# Mutating a minibinder against an OmpA family protein

An arginine stands in a loop of the target, a bacterial OmpA family protein, just ahead of a β-strand. Our 94-residue starting minibinder meets it with a salt bridge, pairs a strand of its own with the target's, and rests a helix against a target helix.

Target sequence: MPDAVTFASSSTSITKEGMEILDKIWSVLSEYPDHMIMVEGHTDDVQIAERFKNRYASNWELSSARAHAVVHYLAKKRGADPKRLSAIGCGEYQPIADNETPEGRKMNRRVVIAVRSER

Starting binder: SPFRRRGGVILIPIAWDSLPAQLRLFSQQLEELLREFPEVDDPRIARFLRAFREFERRARAGELSPEEQERELKRIFPFMLDALEAYLKVMPRQ

Predicted starting complex, target first:
């Protein structure tokens, strides 16, 4: 059984648990239509396995693809106005925990929804 | 508004593939919120933080088997979702 909350490892597919979190976030954000929403993708420092490099050449591409998957989910499945949405792939270079430990890497593997109250 | 001091930005972290990491990331964000804005006093946030802090204490003390840890994290997950909603509703309306 996957223990992934939002994405499986090395995947851009959003899990059921990920959709539940995103639905809850959207249920509140939809009440504030003037707020801008930027989705940031982040990885740990583990390099993309060779068998996946035709899909994601680097953690830059993986993180970008995951951010876009979230943006597409909100726009296509929840009706978010595309003018409110943007996506950015941050790769592995903005860690918030120690990549030398498995626990730190799990914290670095994240999406951050940055909500701005002004356009 | 409490969010004007933060430049009008709220960060909502979502872990990719780890429920413990998800709960830890969100607890840190909530603790920062409460530290900066102590007037925020919502029982849903407090309930989540108490539940997750107790889970961490028990796990660190070796009081939970792997199966018990999974069960507790799944029990706490709805509390995280309720706290997320409470957190988002303190965002200013402009």
């Amino acid at each position: 059984m996957p223990d992934a909350v939002t994405f499986a490892s090395s995947s851009t597919s959003i899990t059921k648990e990920g959709m539940e979190i995103l639905d809850k976030i959207w249920s509140v954000l939809s009440e504030y239509p003037d707020h801008m929403i930027m989705v940031e993708g982040h990885t740990d420092d583990v390099q993309i396995a060779e068998r996946f490099k035709n899909r994601y050449a680097s953690n830059w591409e993986l993180s970008s693809a995951r951010a876009h998957a979230v943006v597409h989910y909100l726009a296509k499945k929840r009706g978010a106005d595309p003018k409110r949405l943007s996506a950015i792939g941050c790769g592995e270079y903005q860690p918030i925990a120690d990549n030398e430990t498995p626990e730190g890497r799990k914290m670095n593997r994240r999406v951050v929804i940055a909500v701005r109250s002004e356009r | 508004s409490p969010f004007r001091r933060r430049g009008g930005v709220i960060l909502i972290p979502i872990a990719w593939d780890s429920l413990p990491a998800q709960l830890r990331l969100f607890s840190q964000q909530l603790e920062e919120l409460l530290r900066e804005f102590p007037e925020v006093d919502d029982p849903r946030i407090a309930r989540f933080l108490r539940a997750f802090r107790e889970f961490e204490r028990r796990a660190r003390a070796g009081e939970l088997s792997p199966e018990e840890q999974e069960r507790e994290l799944k029990r706490i997950f709805p509390f995280m979702l309720d706290a997320l909603e409470a957190y988002l509703k303190v965002m200013p309306r402009q």

Nothing here is measured: structures and outcomes alike are computer predictions. Each mutant is made from the best binder so far, called the working design, and is compared with it. All mutations are in the binder.

## Phe79→Tyr

Phe79, in the binder's third helix, has no lasting contact with the target. What happens when its ring gains a hydroxyl?

Result: The modelled interface deteriorates sharply. Tyr79 makes no lasting contact either, yet the binder shifts and loses backbone hydrogen bonds to the target's Thr6, Phe7 and Val111. The hydroxyl may disturb the binder's own packing, though the contacts cannot establish this.

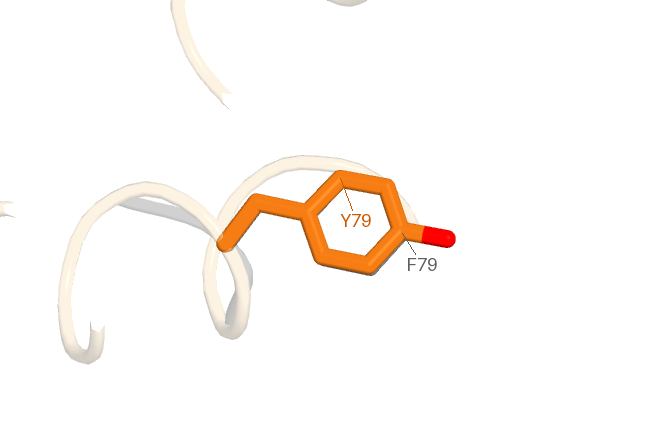
Phe79→Tyr, with the old binder overlaid on the new pose, the old side chain gray and the new one orange; target residues, blue in these close-ups, are too distant to appear. Each close-up shows one of several predicted models, with close polar atoms joined by dashes; the text goes by what most predictions agree on, which may be fewer bonds.

## Leu81→Glu

Leu81, also in the third helix, lies against the target's Ile21 and Lys24. How does an acid fare in its place?

Result: The modelled interface improves, and this mutant becomes the working design. Glu81 touches Lys24, gives up Ile21 and comes near the like charge of the target's Glu20. Elsewhere, the binder's Ile14 gains contact with the target's Val111, while its Trp16 loses a backbone hydrogen bond to Thr6. An acid may suit the neighborhood of Lys24, but no salt bridge from Glu81 appears, and the gain is not clearly explained.

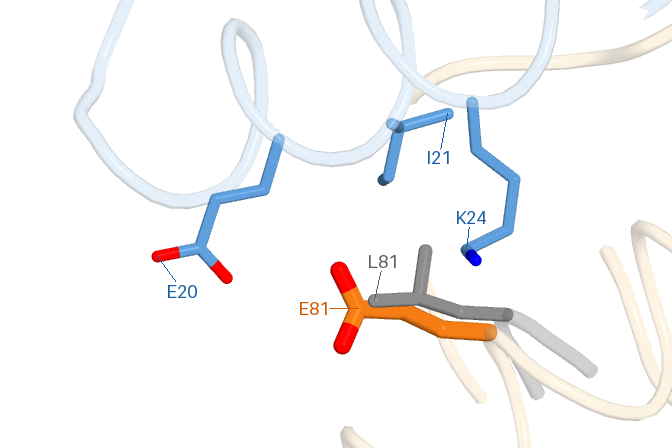
Leu81→Glu beside the target's Glu20, Ile21 and Lys24.

## Leu11→Arg

On the binder's strand, Leu11 rests on the target's Val112 and Ala114. What does a long, positive side chain do here?

Result: The modelled interface is essentially unchanged, so Leu11 stays. Arg11 keeps Val112, loses Ala114 and forms a salt bridge with the target's Glu40. The new charge pair may simply offset the lost packing.

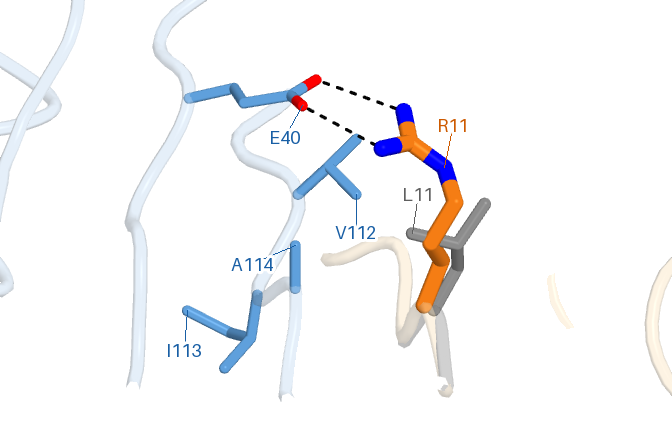
Leu11→Arg with the target's Glu40, Val112, Ile113 and Ala114.

## Ser18→Glu

Ser18, in the loop after the binder's strand, touches the target's Lys106. What follows from putting a negative charge next to that lysine?

Result: The modelled interface deteriorates. Glu18 does form a salt bridge with Lys106, but the binder's Ile12 loses its packing on the target's Ile113, and its Ala21 parts from Met107. The longer side chain probably costs more in overall fit than the charge pair returns.

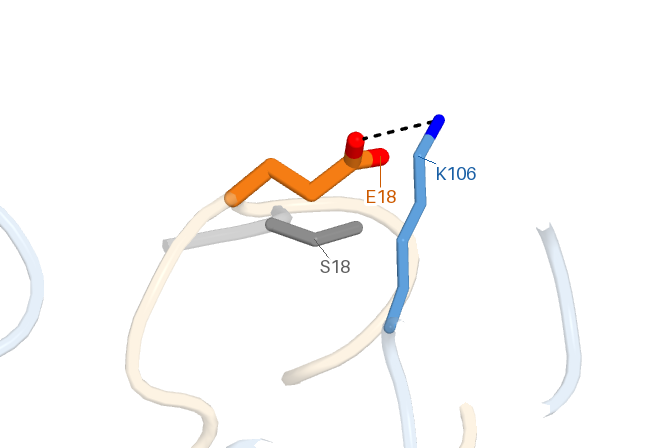
Ser18→Glu next to the target's Lys106.

## Asp17→Asn

In the same loop, Asp17 touches the target's Phe7 and forms the salt bridge with Arg109. How does a neutral residue of similar shape compare?

Result: A large deterioration of the modelled interface follows. Asn17 hydrogen-bonds to the backbone of the target's Lys106 and Arg109, but the salt bridge is gone. The pose moves, and the binder's Ile14 loses its backbone pairing with the target's Val111. The charge seems to help hold this loop in position.

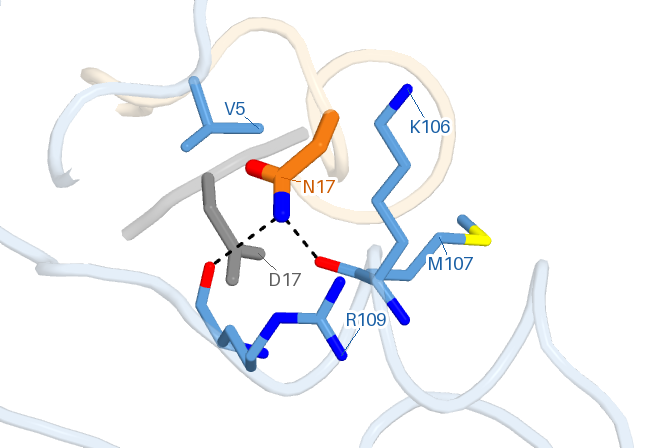
Asp17→Asn, with the old binder overlaid on the new pose, near the target's Val5, Lys106, Met107 and Arg109.

## Ala21→Lys

The binder's Ala21, in its first helix, sits against the target's Lys106 and Met107. What if it becomes long and basic?

Result: The modelled interface deteriorates severely. Lys21 finds a salt bridge with the target's Glu103 but leaves both former partners. The binder moves, and its Trp16 loses the target's Ser11, Thr12 and Arg66. Alanine likely permits a close approach that lysine, with its bulk and a charge matching that of Lys106, does not.

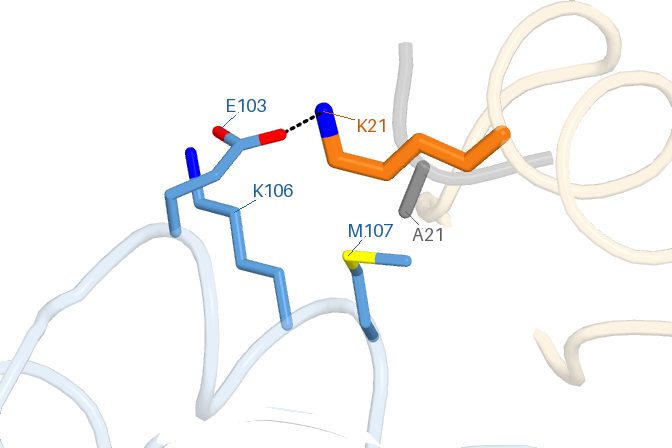
Ala21→Lys with the target's Glu103, Lys106 and Met107.

## Met80→Ala

Met80 reaches from the binder's third helix to the target's Ile21. What is the effect of trimming it to a methyl group?

Result: In this mutant the modelled interface deteriorates greatly. Ala80 has no persistent target contact, and the binder's Leu25 loses the target's Arg110. Methionine probably fills hydrophobic space over Ile21 that alanine leaves empty.

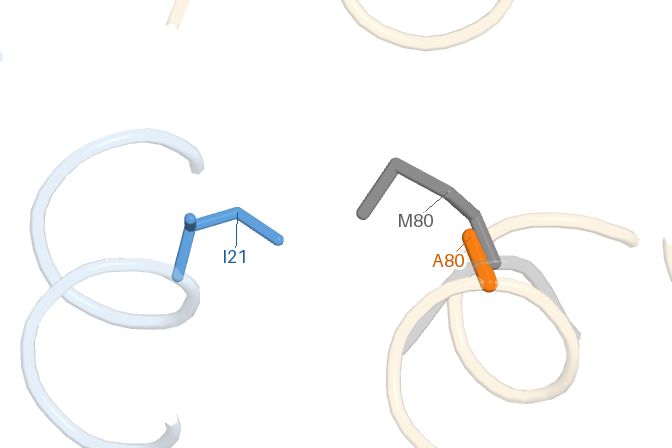
Met80→Ala opposite the target's Ile21.

## Leu25→Tyr

From the binder's first helix, Leu25 contacts the target's Ile96, Met107 and Arg110. How does this patch respond to an aromatic ring?

Result: The modelled interface deteriorates badly. Tyr25 retains only Ile96, the pose changes, and the binder's Trp16 comes away from the target's Ser11, Thr12 and Arg109. The rigid ring appears too large for the space that leucine occupies.

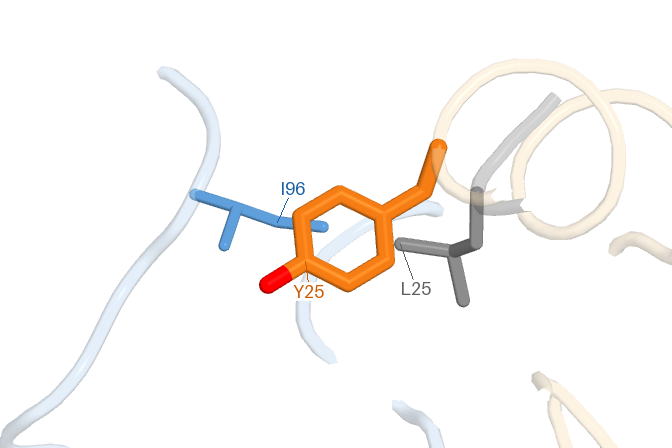
Leu25→Tyr, with the old binder overlaid on the new pose, beside the target's Ile96.

## Asp17→Ser

The binder's Asp17 still touches the target's Phe7 and pairs with Arg109. What does a smaller polar residue do here?

Result: The modelled interface deteriorates steeply. Ser17 only grazes the target's Lys106, the binder shifts, and its Trp16 loses contact with Arg109. Serine and asparagine differ in size but both lack the negative charge, which points to the salt bridge as the feature that matters.

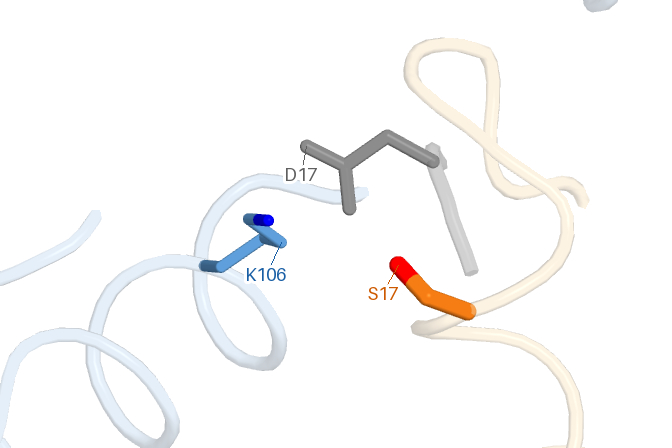
Asp17→Ser, with the old binder overlaid on the new pose, near the target's Lys106.

## Leu84→Trp

Leu84, in the binder's third helix, lies on the target's Lys24 and Ile25. What comes of a much broader hydrophobic side chain?

Result: The modelled interface deteriorates by a wide margin. Trp84 keeps only Ile25, and along the same binder helix Phe77 loses the target's Glu20 and Met80 loses Ile21. The indole may wedge the helices apart.

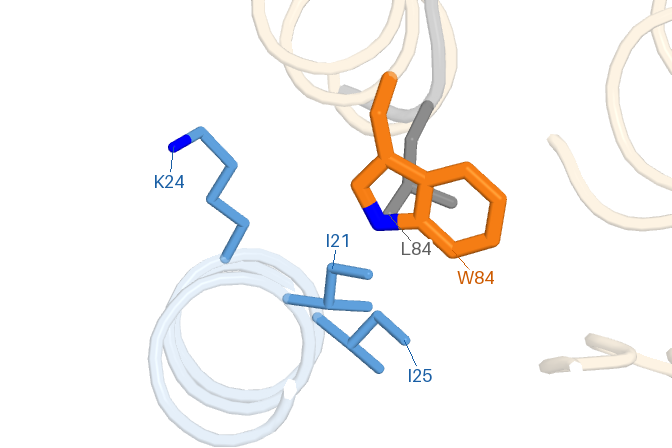
Leu84→Trp with the target's Ile21, Lys24 and Ile25.

## Ile14→Tyr

The binder's Ile14 nestles among the target's Ile21, Leu22, Val111 and Ile113, and its backbone hydrogen-bonds to Val111. How does tyrosine behave at this strand position?

Result: The deterioration of the modelled interface is large. Tyr14 leaves that cluster for the target's Thr15, making a contact and a backbone hydrogen bond there. The pose shifts, and the binder's Phe77 loses the target's Glu17 and Glu20. The pocket probably fits a compact aliphatic group but not a long ring with a polar tip.

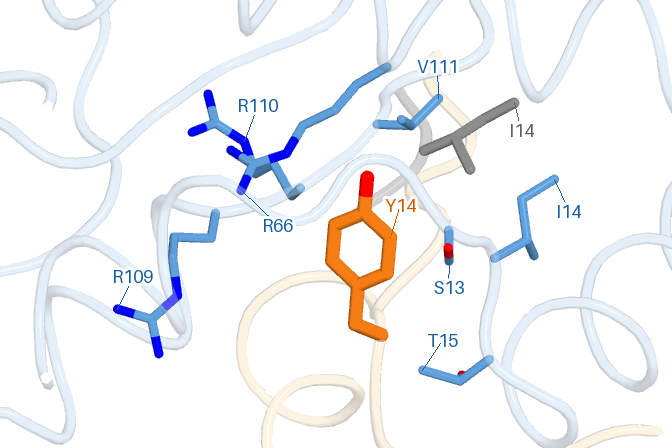
Ile14→Tyr, with the old binder overlaid on the new pose, among target residues including Ser13, Thr15, Arg109 and Val111.

## Ser18→Gln

Ser18 remains the binder's loop contact with the target's Lys106. How does a longer but uncharged residue perform?

Result: The modelled interface deteriorates sharply. Gln18 still touches Lys106, and the binder's Trp16 picks up the target's Ala69 and Val70, but its Leu25 loses Arg110 and its Leu84 loses Lys24. Since glutamate also does poorly, length is the likely shared problem, perhaps softened in glutamate by its salt bridge.

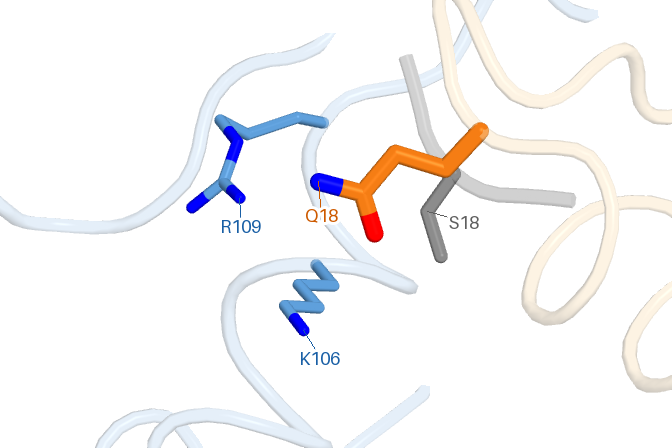
Ser18→Gln near the target's Lys106 and Arg109.

## Leu88→Trp

Farther along the binder's third helix, Leu88 meets the target's Ile25 and Val28. What does tryptophan make of this spot?

Result: The modelled interface deteriorates. Trp88 keeps both partners and adds the target's Leu29 and Val115, while the binder's Ile12 loses its packing on Ile113. The ring may crowd the neighboring strands, so that wider contact at one position comes at a cost to another.

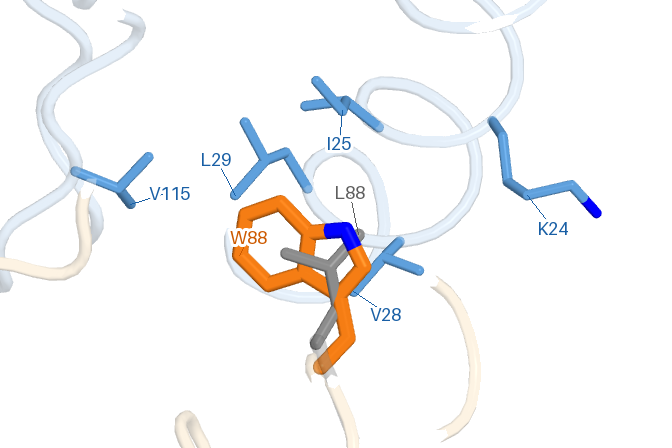
Leu88→Trp with the target's Lys24, Ile25, Val28, Leu29 and Val115.

## Trp16→Ser

Trp16, just past the binder's strand, touches the target's Thr12, Ser13, Ile14, Arg66, Arg109 and Val111. It also hydrogen-bonds to the backbone of Ser11 and Arg109. What happens with a small polar residue instead?

Result: The modelled interface deteriorates greatly. Ser16 still hydrogen-bonds to the Arg109 backbone, but the packing and the bond to Ser11 disappear. The indole appears to be an anchor, offering both a broad surface and a hydrogen-bond donor.

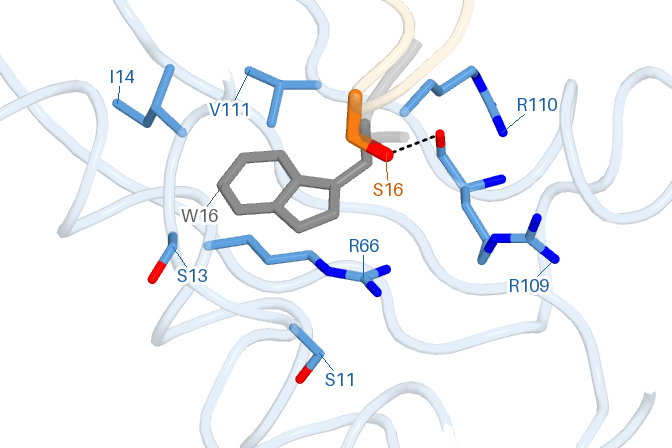
Trp16→Ser among target residues including Ser11, Ile14, Arg66, Arg109 and Val111.

## Pro92→Leu

Near the end of the binder's third helix, Pro92 has no stable target contact in the working design. What does leucine change?

Result: The modelled interface improves, and Leu92 joins Glu81 in the working design. It settles against the target's Leu29, Tyr32 and His35. The gain may come from this added packing, from replacing proline with a residue more comfortable in a helix, or from both.

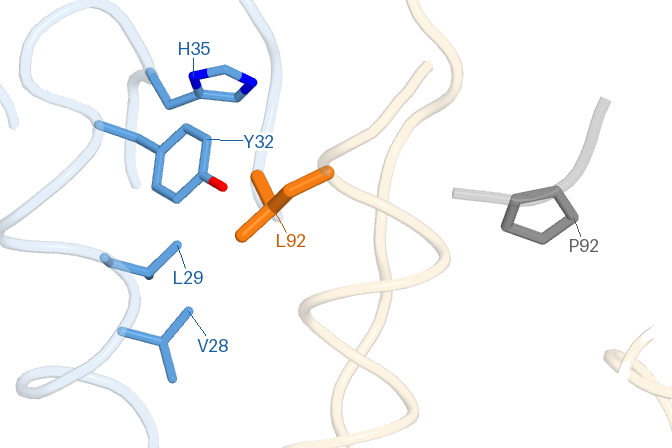
Pro92→Leu, with the old binder overlaid on the new pose, beside the target's Val28, Leu29, Tyr32 and His35.

## Leu92→Ile

The binder's Leu92 now touches the target's Leu29, Tyr32 and His35. Does it matter where the side chain branches?

Result: The modelled interface holds about level, and Leu92 is kept. Ile92 contacts only Tyr32, while the binder's Pro2 gains the target's Ile96. Reaching Leu29 and His35 therefore seems optional, and a hydrophobic replacement for proline that touches Tyr32 may be enough.

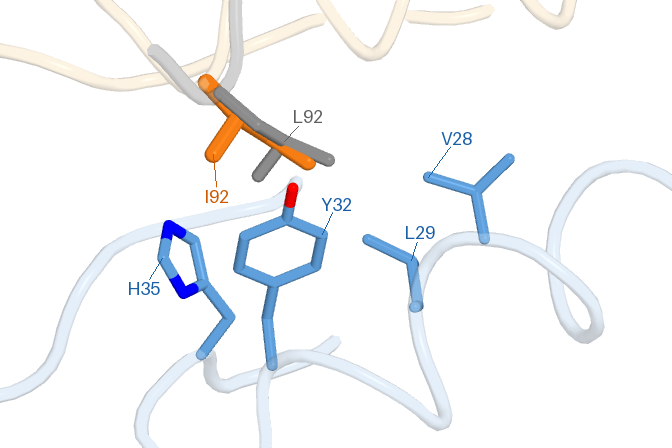
Leu92→Ile with the target's Val28, Leu29, Tyr32 and His35.

## Ala15→Glu

At the end of the binder's strand, Ala15 just brushes the target's Arg109 and Arg110. How does an acid fare beside these arginines?

Result: The modelled interface deteriorates severely. Glu15 touches the target's Lys106 and forms no salt bridge, while the binder's Ile14 trades packing on the target's Val111 for Ile25. The larger side chain may unsettle the strand without placing its charge usefully.

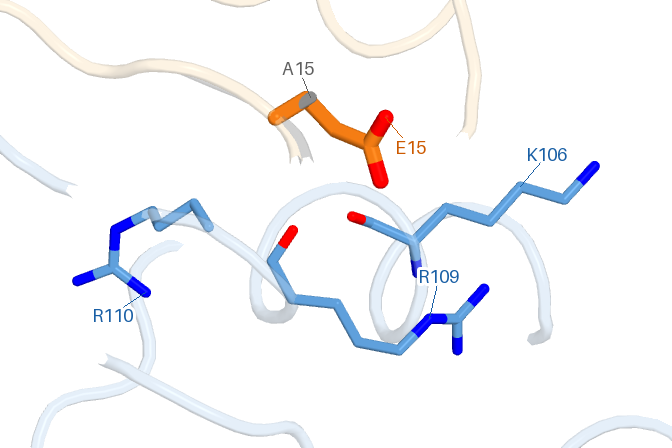
Ala15→Glu near the target's Lys106, Arg109 and Arg110.

## The final design

The best binder overall carries Leu81→Glu and Pro92→Leu. Its modelled interface improves greatly on the starting one and is predicted with confidence.

Final binder: SPFRRRGGVILIPIAWDSLPAQLRLFSQQLEELLREFPEVDDPRIARFLRAFREFERRARAGELSPEEQERELKRIFPFMEDALEAYLKVMLRQ

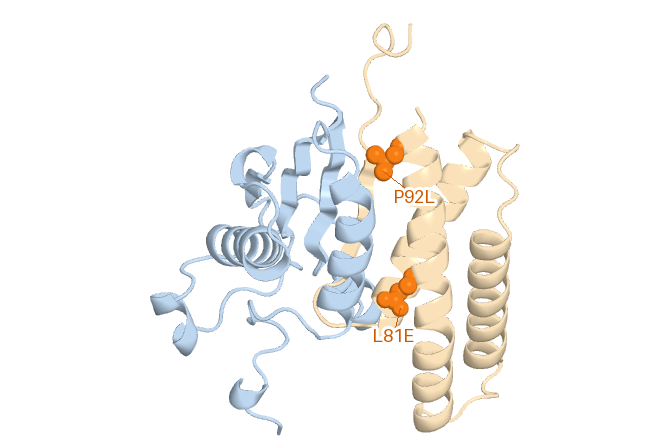
The whole final complex, with the target pale blue, the binder pale orange and the side chains that differ from the start as orange spheres.

## What this target wants from a binder

The predictions favor a binder strand whose Ile10, Ile12 and Ile14 pair through the backbone with the target's Val115, Ile113 and Val111. Binder position 14 suits a compact aliphatic side chain, whereas position 11 accepts leucine or arginine. In the following loop, they favor tryptophan at 16 and a negative charge at 17, facing the target's Arg109. Near the target's Lys106 and Met107, the preference is for small residues at binder positions 15, 18 and 21, and leucine at 25.

Along the target's helix, from Ile21 to Tyr32, the models favor medium-sized hydrophobic groups on the binder: methionine at 80, leucine at 84 and 88, and leucine or isoleucine at 92. Glutamate is preferred to leucine at 81, for unclear reasons.

They argue against shrinking the binder's Trp16 or Met80, neutralizing its Asp17, adding a hydroxyl to its Phe79, or putting large rings at 14, 25, 84 and 88. A new salt bridge is not sufficient by itself: those formed from positions 11, 18 and 21 bring no predicted gain.